# Mutants of a minibinder against a Mediterraneibacter helix-turn-helix transcriptional regulator

The target is a helix-turn-helix transcriptional regulator from Mediterraneibacter, or possibly one domain of it: MLKCQIGTVIMRGKMKTNEKNRIGENIRNLRREREVKQITLALELQIGRQSVSAYERGVTLPDIYLLIRIADYFDVTLDELTGRER

The starting minibinder, which is the first template: PSWAQRLIAAGVRLARREGLDRAKLRRLFRRYDAEYRKDYPDSPLSESDVEEGVRVLYRHVAARLAA

Modelled complex:
Amino acid sequence: MLKCQIGTVIMRGKMKTNEKNRIGENIRNLRREREVKQITLALELQIGRQSVSAYERGVTLPDIYLLIRIADYFDVTLDELTGRER
Amino acid sequence: PSWAQRLIAAGVRLARREGLDRAKLRRLFRRYDAEYRKDYPDSPLSESDVEEGVRVLYRHVAARLAA
């Protein structure tokens, strides 16, 4: 659905932080849409108490195994969760 | 093990000893929260955060008891 080409030069030089934050922003948006609190998600995923906040703020990235579990929890694809367009 | 894993395991042990009870799990949750906040005081939970956390804790403990 989304266009796969955006102004490459500007996006590359300007958007590195946004690529890392894209996963965190998507987690936050999905969580809020489902009315799930950060502590609730941390308990559901059985991860560290501050881990969801760290992921949402882009301080760190979930590993691939956790990303799969997050995608399963929200019932979305990894492409939707990561924001990857094909 | 993660903070959540330790809390759930403690909840299972408590429920096996004293029965599955939401108020007892709330006290356990608050104890784990208080211990965490000794080292990380900038991580407060609202009352609604606590009640939601207790709801989720209860569900996980109940599932472990049924397994």
């Amino acid at each position: 659905m989304l266009k796969c080409q955006i102004g490459t030069v500007i996006m590359r030089g300007k958007m590195k932080t946004n690529e890392k934050n894209r996963i965190g922003e998507n987690i936050r948006n999905l969580r809020r849409e489902r009315e799930v609190k950060q502590i609730t998600l941390a308990l559901e995923l059985q991860i560290g108490r501050q881990s969801v906040s760290a992921y949402e703020r882009g301080v760190t990235l979930p590993d691939i195994y956790l990303l799969i579990r997050i995608a399963d929890y929200f019932d979305v694809t990894l492409d939707e969760l990561t924001g990857r367009e094909r | 093990p993660s903070w959540a894993q330790r809390l759930i395991a403690a909840g299972v042990r408590l429920a096996r000893r004293e029965g599955l009870d939401r108020a007892k799990l709330r006290r356990l949750f608050r104890r784990y929260d208080a211990e965490y906040r000794k080292d990380y005081p900038d991580s407060p939970l609202s009352e609604s955060d606590v009640e939601e956390g207790v709801r989720v804790l209860y569900r996980h403990v109940a599932a472990r008891l049924a397994a």

All structures and binding outcomes here come from prediction, and none has been measured.

1. Binder S43 sits in a loop and hydrogen bonds to target R49 through its backbone. What does S43A do? Predicted affinity is about unchanged, and the template stays as it is. A43 has no steady target contact, and binder L45 leaves target R49, while binder D49 gains packing against target K37. The losses and the gain may roughly cancel.

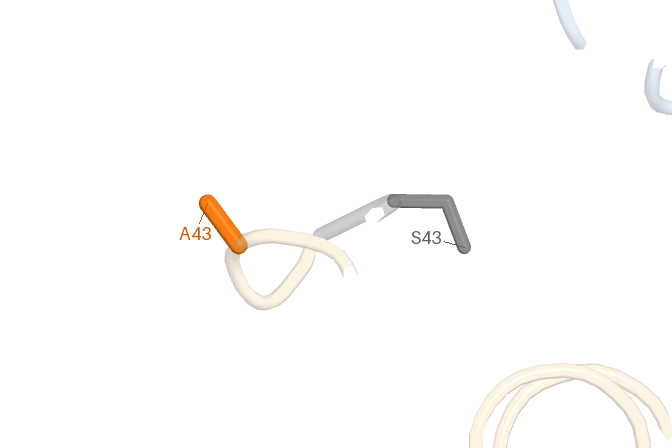
S43A, with the old binder laid onto the new pose and the old side chain in gray and the new in orange; no target residue, otherwise shown in blue, is near enough to draw. Dashes in these pictures mark polar contacts in a single prediction; the text goes by what most predictions agree on, which may be fewer bonds.

2. L7, in the binder's first helix, only grazes target L43. How does L7E fare? It is predicted to weaken binding greatly. E7 forms a salt bridge with target R49, but binder S43 and L45 both lose hold of that arginine. The new charge may draw R49 away from its existing partners, and a carboxylate is a poor neighbor for a nonpolar leucine.

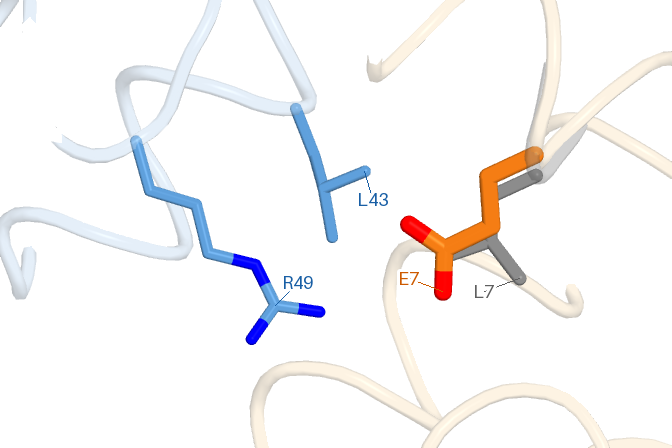
L7E, shown with target L43 and R49.

3. Binder D39, in the second helix, makes no steady contact with the target. What is the effect of D39T? The mutation is expected to enhance affinity, and this mutant becomes the template. T39 makes no steady contact either, although binder R64 gains a hydrogen bond to target Q46 elsewhere. The effect is probably indirect, and the contacts do not establish its cause.

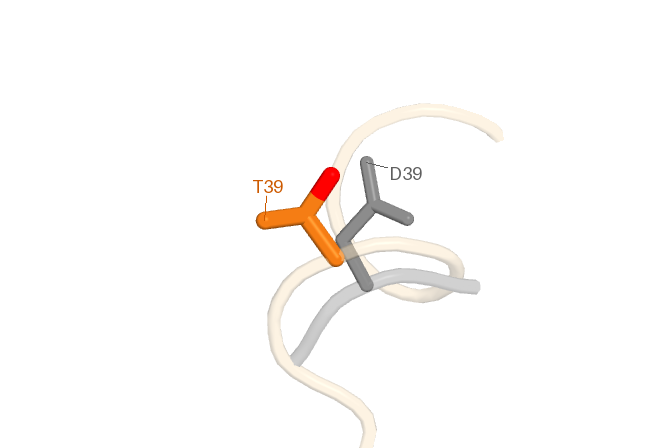
D39T, with no target residue near enough to draw.

4. In the binder's third helix, R64 now hydrogen bonds to target Q46. What happens with R64Y? The modelled interaction stays about as strong, so the template keeps R64. Y64 has no steady contact with the target. The hydrogen bond therefore seems dispensable, which also makes it a doubtful explanation for the predicted gain from D39T.

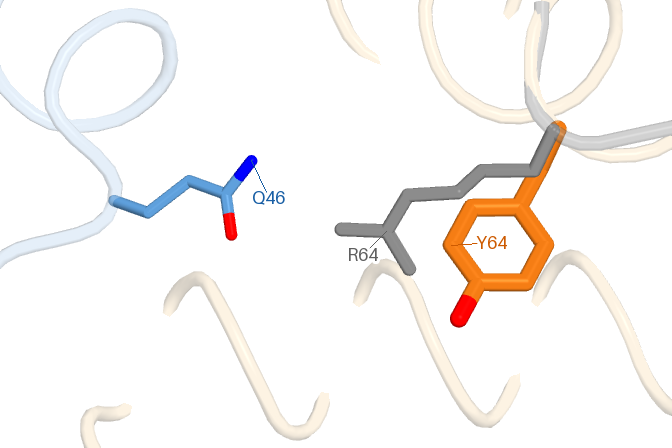
R64Y, shown with target Q46.

5. Binder V56, in the third helix, rests against target T40, L43 and E44. How does V56R compare? The modelled interaction gets much weaker. R56 still packs against T40 and L43 and forms a salt bridge with E44, but binder D33 loses its packing on target R49 and binder S43 its hydrogen bond to it. A long, charged side chain probably fits this helical surface less well than compact valine, shifting the rest of the binder.

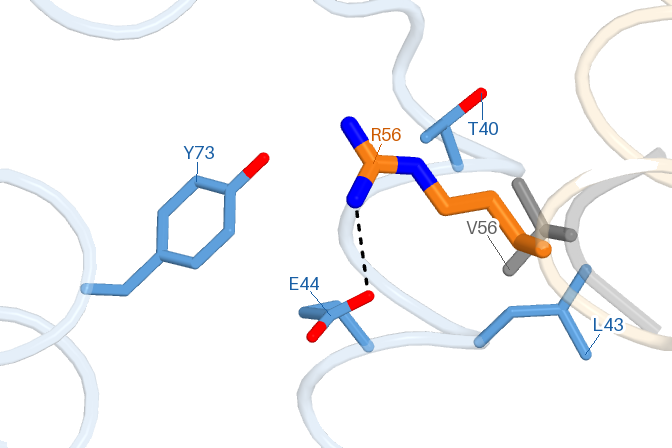
V56R, shown with target T40, L43, E44 and Y73.

6. I8, in the binder's first helix, packs against target Q46. What follows from I8V? It is expected to reduce affinity sharply. V8, just one carbon smaller, hardly reaches Q46, and binder R64 loses its hydrogen bond to the same residue. Since R64Y gave up that bond at little predicted cost, the lost packing is the likelier cause. Even a polar residue like glutamine offers methylene groups to pack against.

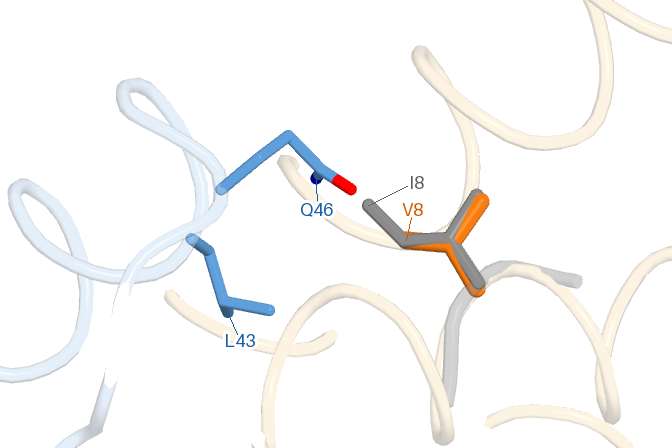
I8V, shown with target L43 and Q46.

7. Binder R37, in the second helix, lies close to target R49, which is also positively charged. What does R37E do? The charge reversal is computed to be unfavorable. E37 finds no steady partner on the target, binder S43 and L45 let go of target R49, and binder S48 loses its hydrogen bond to target K37. Any relief from repulsion is apparently outweighed by these disturbances further along the chain.

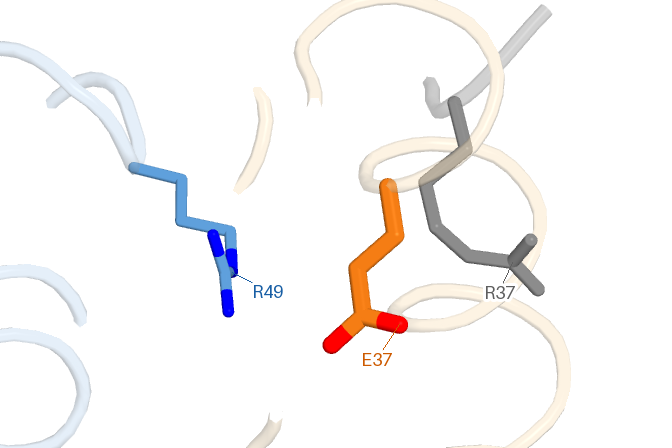
R37E, shown with target R49.

8. The backbone of binder S43 still hydrogen bonds to target R49 in the template carrying T39. How does S43A fare in this background? Here it is predicted to weaken binding. A43 again has no steady contact, binder L45 leaves target R49, and binder S48 and E52 lose contacts with target K37. Alanine has the same backbone groups, so the serine side chain may help to shape the loop. Its value seems to depend on the background, since the same mutation was about neutral in the starting design.

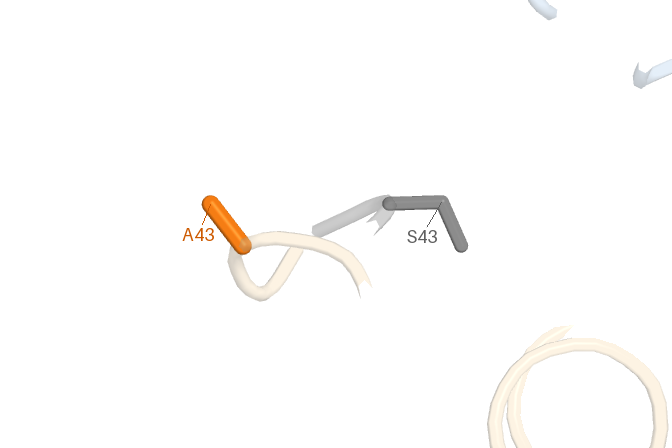
S43A, with the old binder laid onto the new pose and no target residue near enough to draw.

9. Binder Y40 lies in the loop after the second helix and has no steady target contact. What comes of Y40H? The modelled interaction gets stronger, and H40 joins T39 in the template. The histidine just brushes target Q50, while binder D33 stops packing against target R49. A smaller polar ring may suit the edge of the interface, but so light a contact does not explain the result.

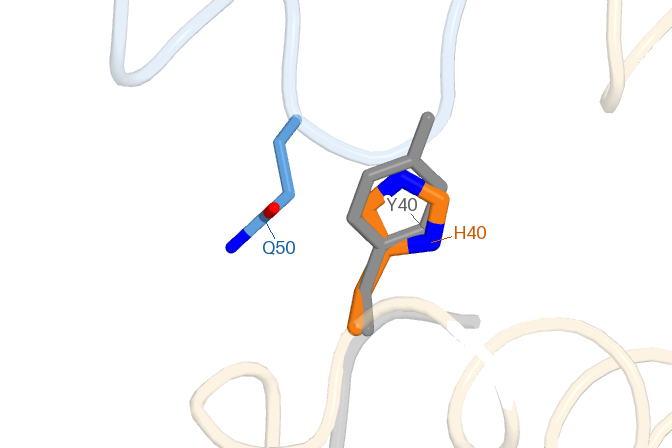
Y40H, shown with target Q50.

10. In this template, binder S43 packs against target Q50 as well as hydrogen bonding to target R49. What is the effect of S43K? It is expected to reduce affinity. K43 keeps neither contact, and binder L45 moves from target R49 to target I39. As with alanine, removing the serine appears to unsettle the loop, and a positive charge near R49 may add to the cost.

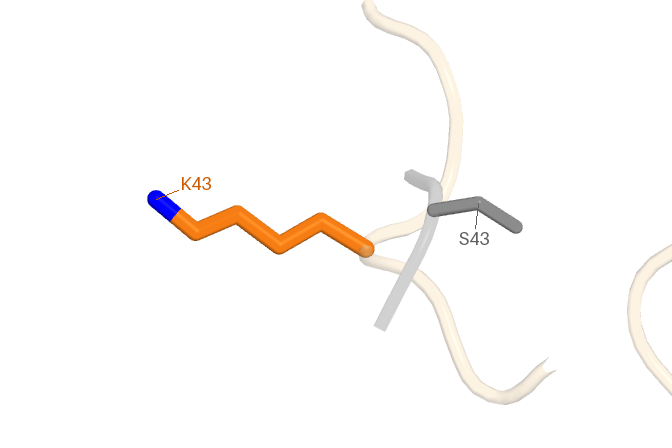
S43K, with the old binder laid onto the new pose and no target residue near enough to draw.

11. Near the binder's N-terminus, S2 hydrogen bonds to the backbone of target Q46 and packs against target I47. How does S2M compare? It is computed to be unfavorable. M2 keeps the packing but not the hydrogen bond, and binder Y36 loses its own hydrogen bond to target Q50. An exposed stretch of target backbone is probably better served by a small hydroxyl than by a long nonpolar side chain.

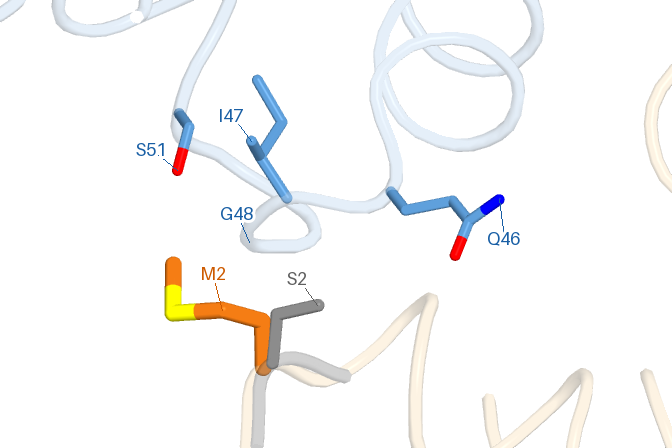
S2M, shown with target Q46, I47, G48 and S51.

12. A4, in the binder's first helix, packs against target L43 and Q46, and its backbone hydrogen bonds to that of target I47. What does A4V do? The modelled interaction becomes far weaker. V4 touches more of the target, packing against A42, L43, Q46 and I47, but the backbone bond disappears, as does the bond from binder S2 to target Q46. The branched side chain probably holds the chains too far apart for these hydrogen bonds.

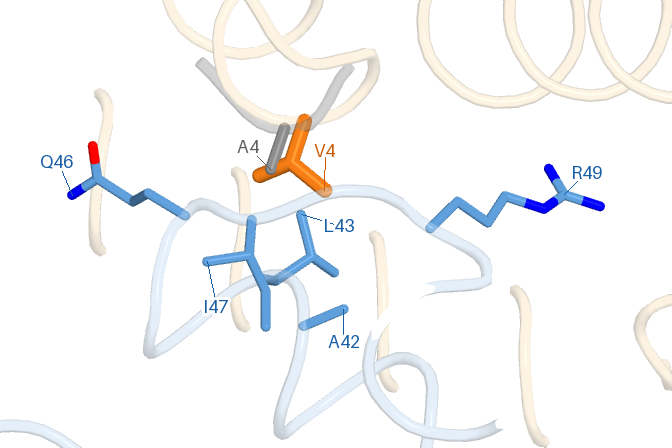
A4V, shown with target A42, L43, Q46, I47 and R49.

13. Binder W3, also in the first helix, lies against target I39 and R49. What happens with W3F? It is predicted to weaken binding severely. F3 touches the same residues, but binder Y36 and S43 lose their hydrogen bonds to target Q50 and R49, respectively. The broad indole ring may fill this space and position the arginine in a way that a smaller ring cannot.

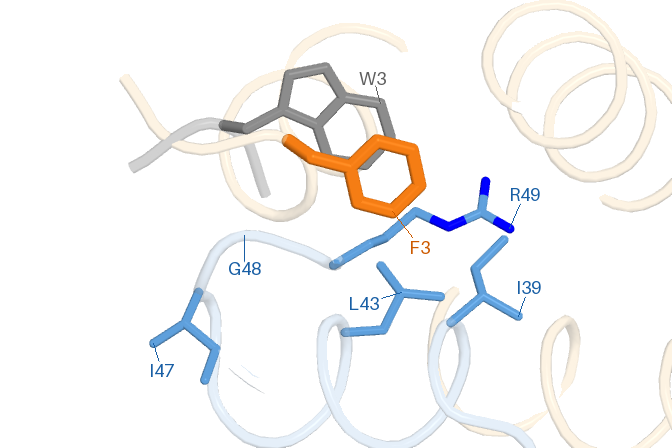
W3F, shown with target I39, L43, I47, G48 and R49.

14. S48, in the binder's third helix, hydrogen bonds to target K37. How does S48W fare? It is computed to be strongly unfavorable. W48 makes no steady target contact, and binder Y36, S43 and L45 lose interactions around target R49 and Q50. A bulky ring likely makes a poor substitute for a small hydroxyl that can pair with the lysine, and it may displace the neighboring binder loop.

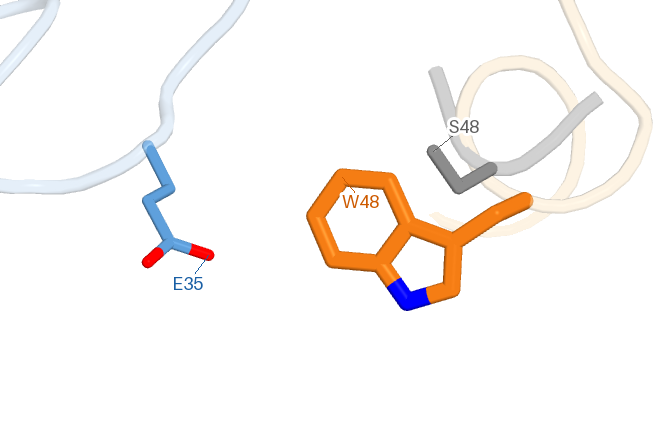
S48W, with the old binder laid onto the new pose and target E35 drawn.

15. Binder W3 packs against target I39 and R49 in the template. What is the effect of W3Y? A large drop in affinity is expected. Y3 packs against R49 and hydrogen bonds to it, but no longer touches I39, and binder Y36, S43 and S48 lose hydrogen bonds to the target. Taken with W3F, this suggests that the size and shape of tryptophan matter more than aromatic character or an added hydroxyl.

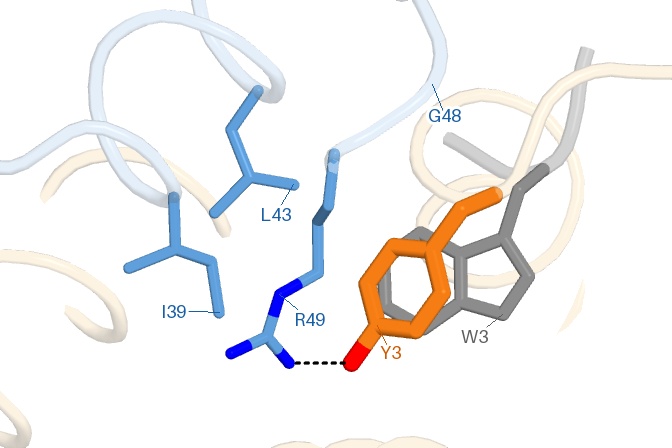
W3Y, shown with target I39, L43, G48 and R49.

16. Binder Y32, in the second helix, has no steady contact with the target. What follows from Y32K? It is predicted to strengthen binding, and K32 is carried into the template with T39 and H40. The lysine has no steady target contact either. However, binder W3 gains packing against target L43 and G48, while binder Q5 leaves target Q46. The mutation may act indirectly by letting the tryptophan settle more fully against the target.

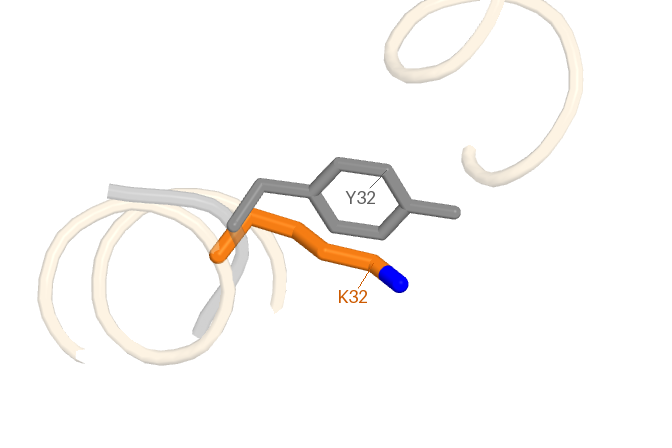
Y32K, with no target residue near enough to draw.

17. L45, in the binder loop before the third helix, packs against target R49. How does L45W compare? The modelled interaction gets weaker. W45 reaches both R49 and target I39, but binder W3 loses I39, and binder Y36 and S43 lose interactions with target Q50. The new ring seems to compete with W3 for the same surface.

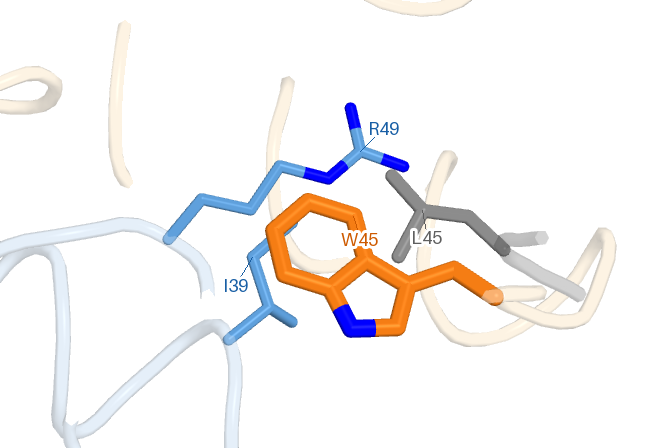
L45W, shown with target I39 and R49.

18. Binder S48 retains its hydrogen bond to target K37 in this template. What does S48H do? It is expected to reduce affinity markedly. H48 makes only glancing contact with K37, and binder S43 stops packing against target Q50. Histidine is polar but, like tryptophan, fails to reproduce the hydrogen bond, so serine's small size and geometry probably count too.

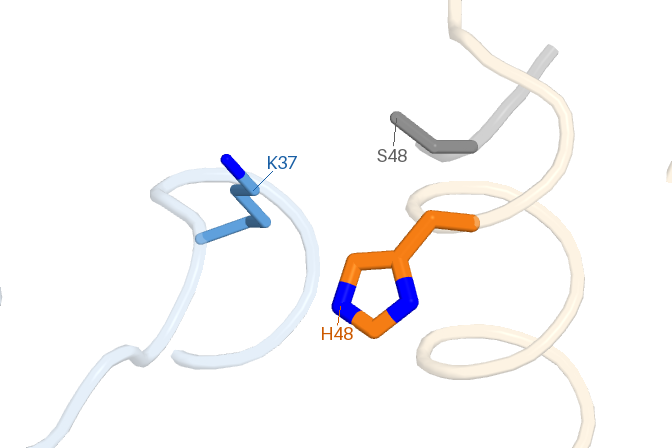
S48H, shown with target K37.

19. Binder L45 lies against target R49. What happens with its isomer, in L45I? The mutation is computed to be unfavorable. I45 packs against target I39 instead of R49, and binder Y36 loses its hydrogen bond to target Q50. Branching closer to the backbone probably redirects the side chain. With L45W, this suggests that leucine's shape matters beyond its hydrophobicity.

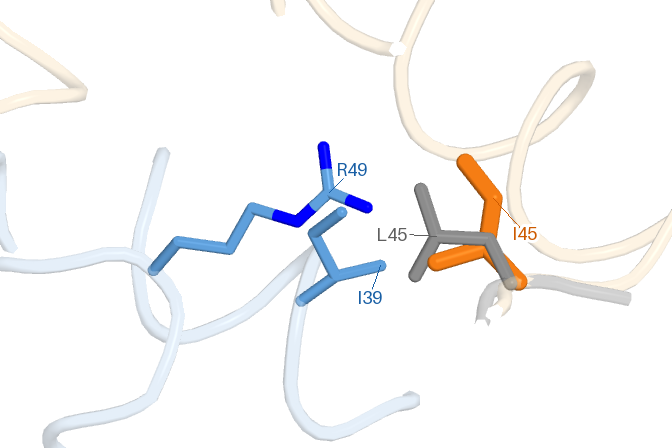
L45I, shown with target I39 and R49.

The best design overall is the template from mutant 16, which carries D39T, Y40H and Y32K. It is predicted to bind much more strongly than the starting design, with a confidently modelled interface: PSWAQRLIAAGVRLARREGLDRAKLRRLFRRKDAEYRKTHPDSPLSESDVEEGVRVLYRHVAARLAA

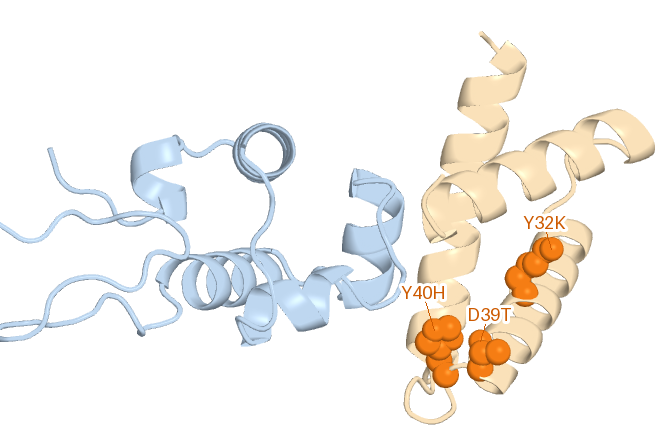
The final complex, with the target in pale blue, the binder in pale orange and the side chains that differ from the start as orange spheres.

The predictions favor a binder that closely fits the target surface from K37 to Q50. In the binder's N-terminal segment, they favor tryptophan at position 3 to cover target I39, L43, G48 and R49, and a small alanine at 4 so that the backbones can meet. Serine at 2 supplies a hydroxyl for the backbone of target Q46, and isoleucine at 8 has the reach to pack against that residue.

Around target R49 and Q50, the favored binder loop has serine at 43 and leucine at 45. In the third helix, a small serine at 48 suits target K37, and a compact valine at 56 suits target T40, L43 and E44. Binder D33, D49 and R59 form salt bridges with target R49, K37 and E44, respectively, while binder Y36 hydrogen bonds to target Q50 and binder H60 to target E44. None of these partners is mutated here, so their individual worth is unknown.

The predictions argue against adding bulk at binder positions 2, 4, 45 and 48, trimming 3 or 8, or introducing the charges of L7E, R37E, S43K and V56R, even where a salt bridge forms. They favor keeping the close contacts intact and varying residues just outside them, as with lysine at 32, threonine at 39 and histidine at 40.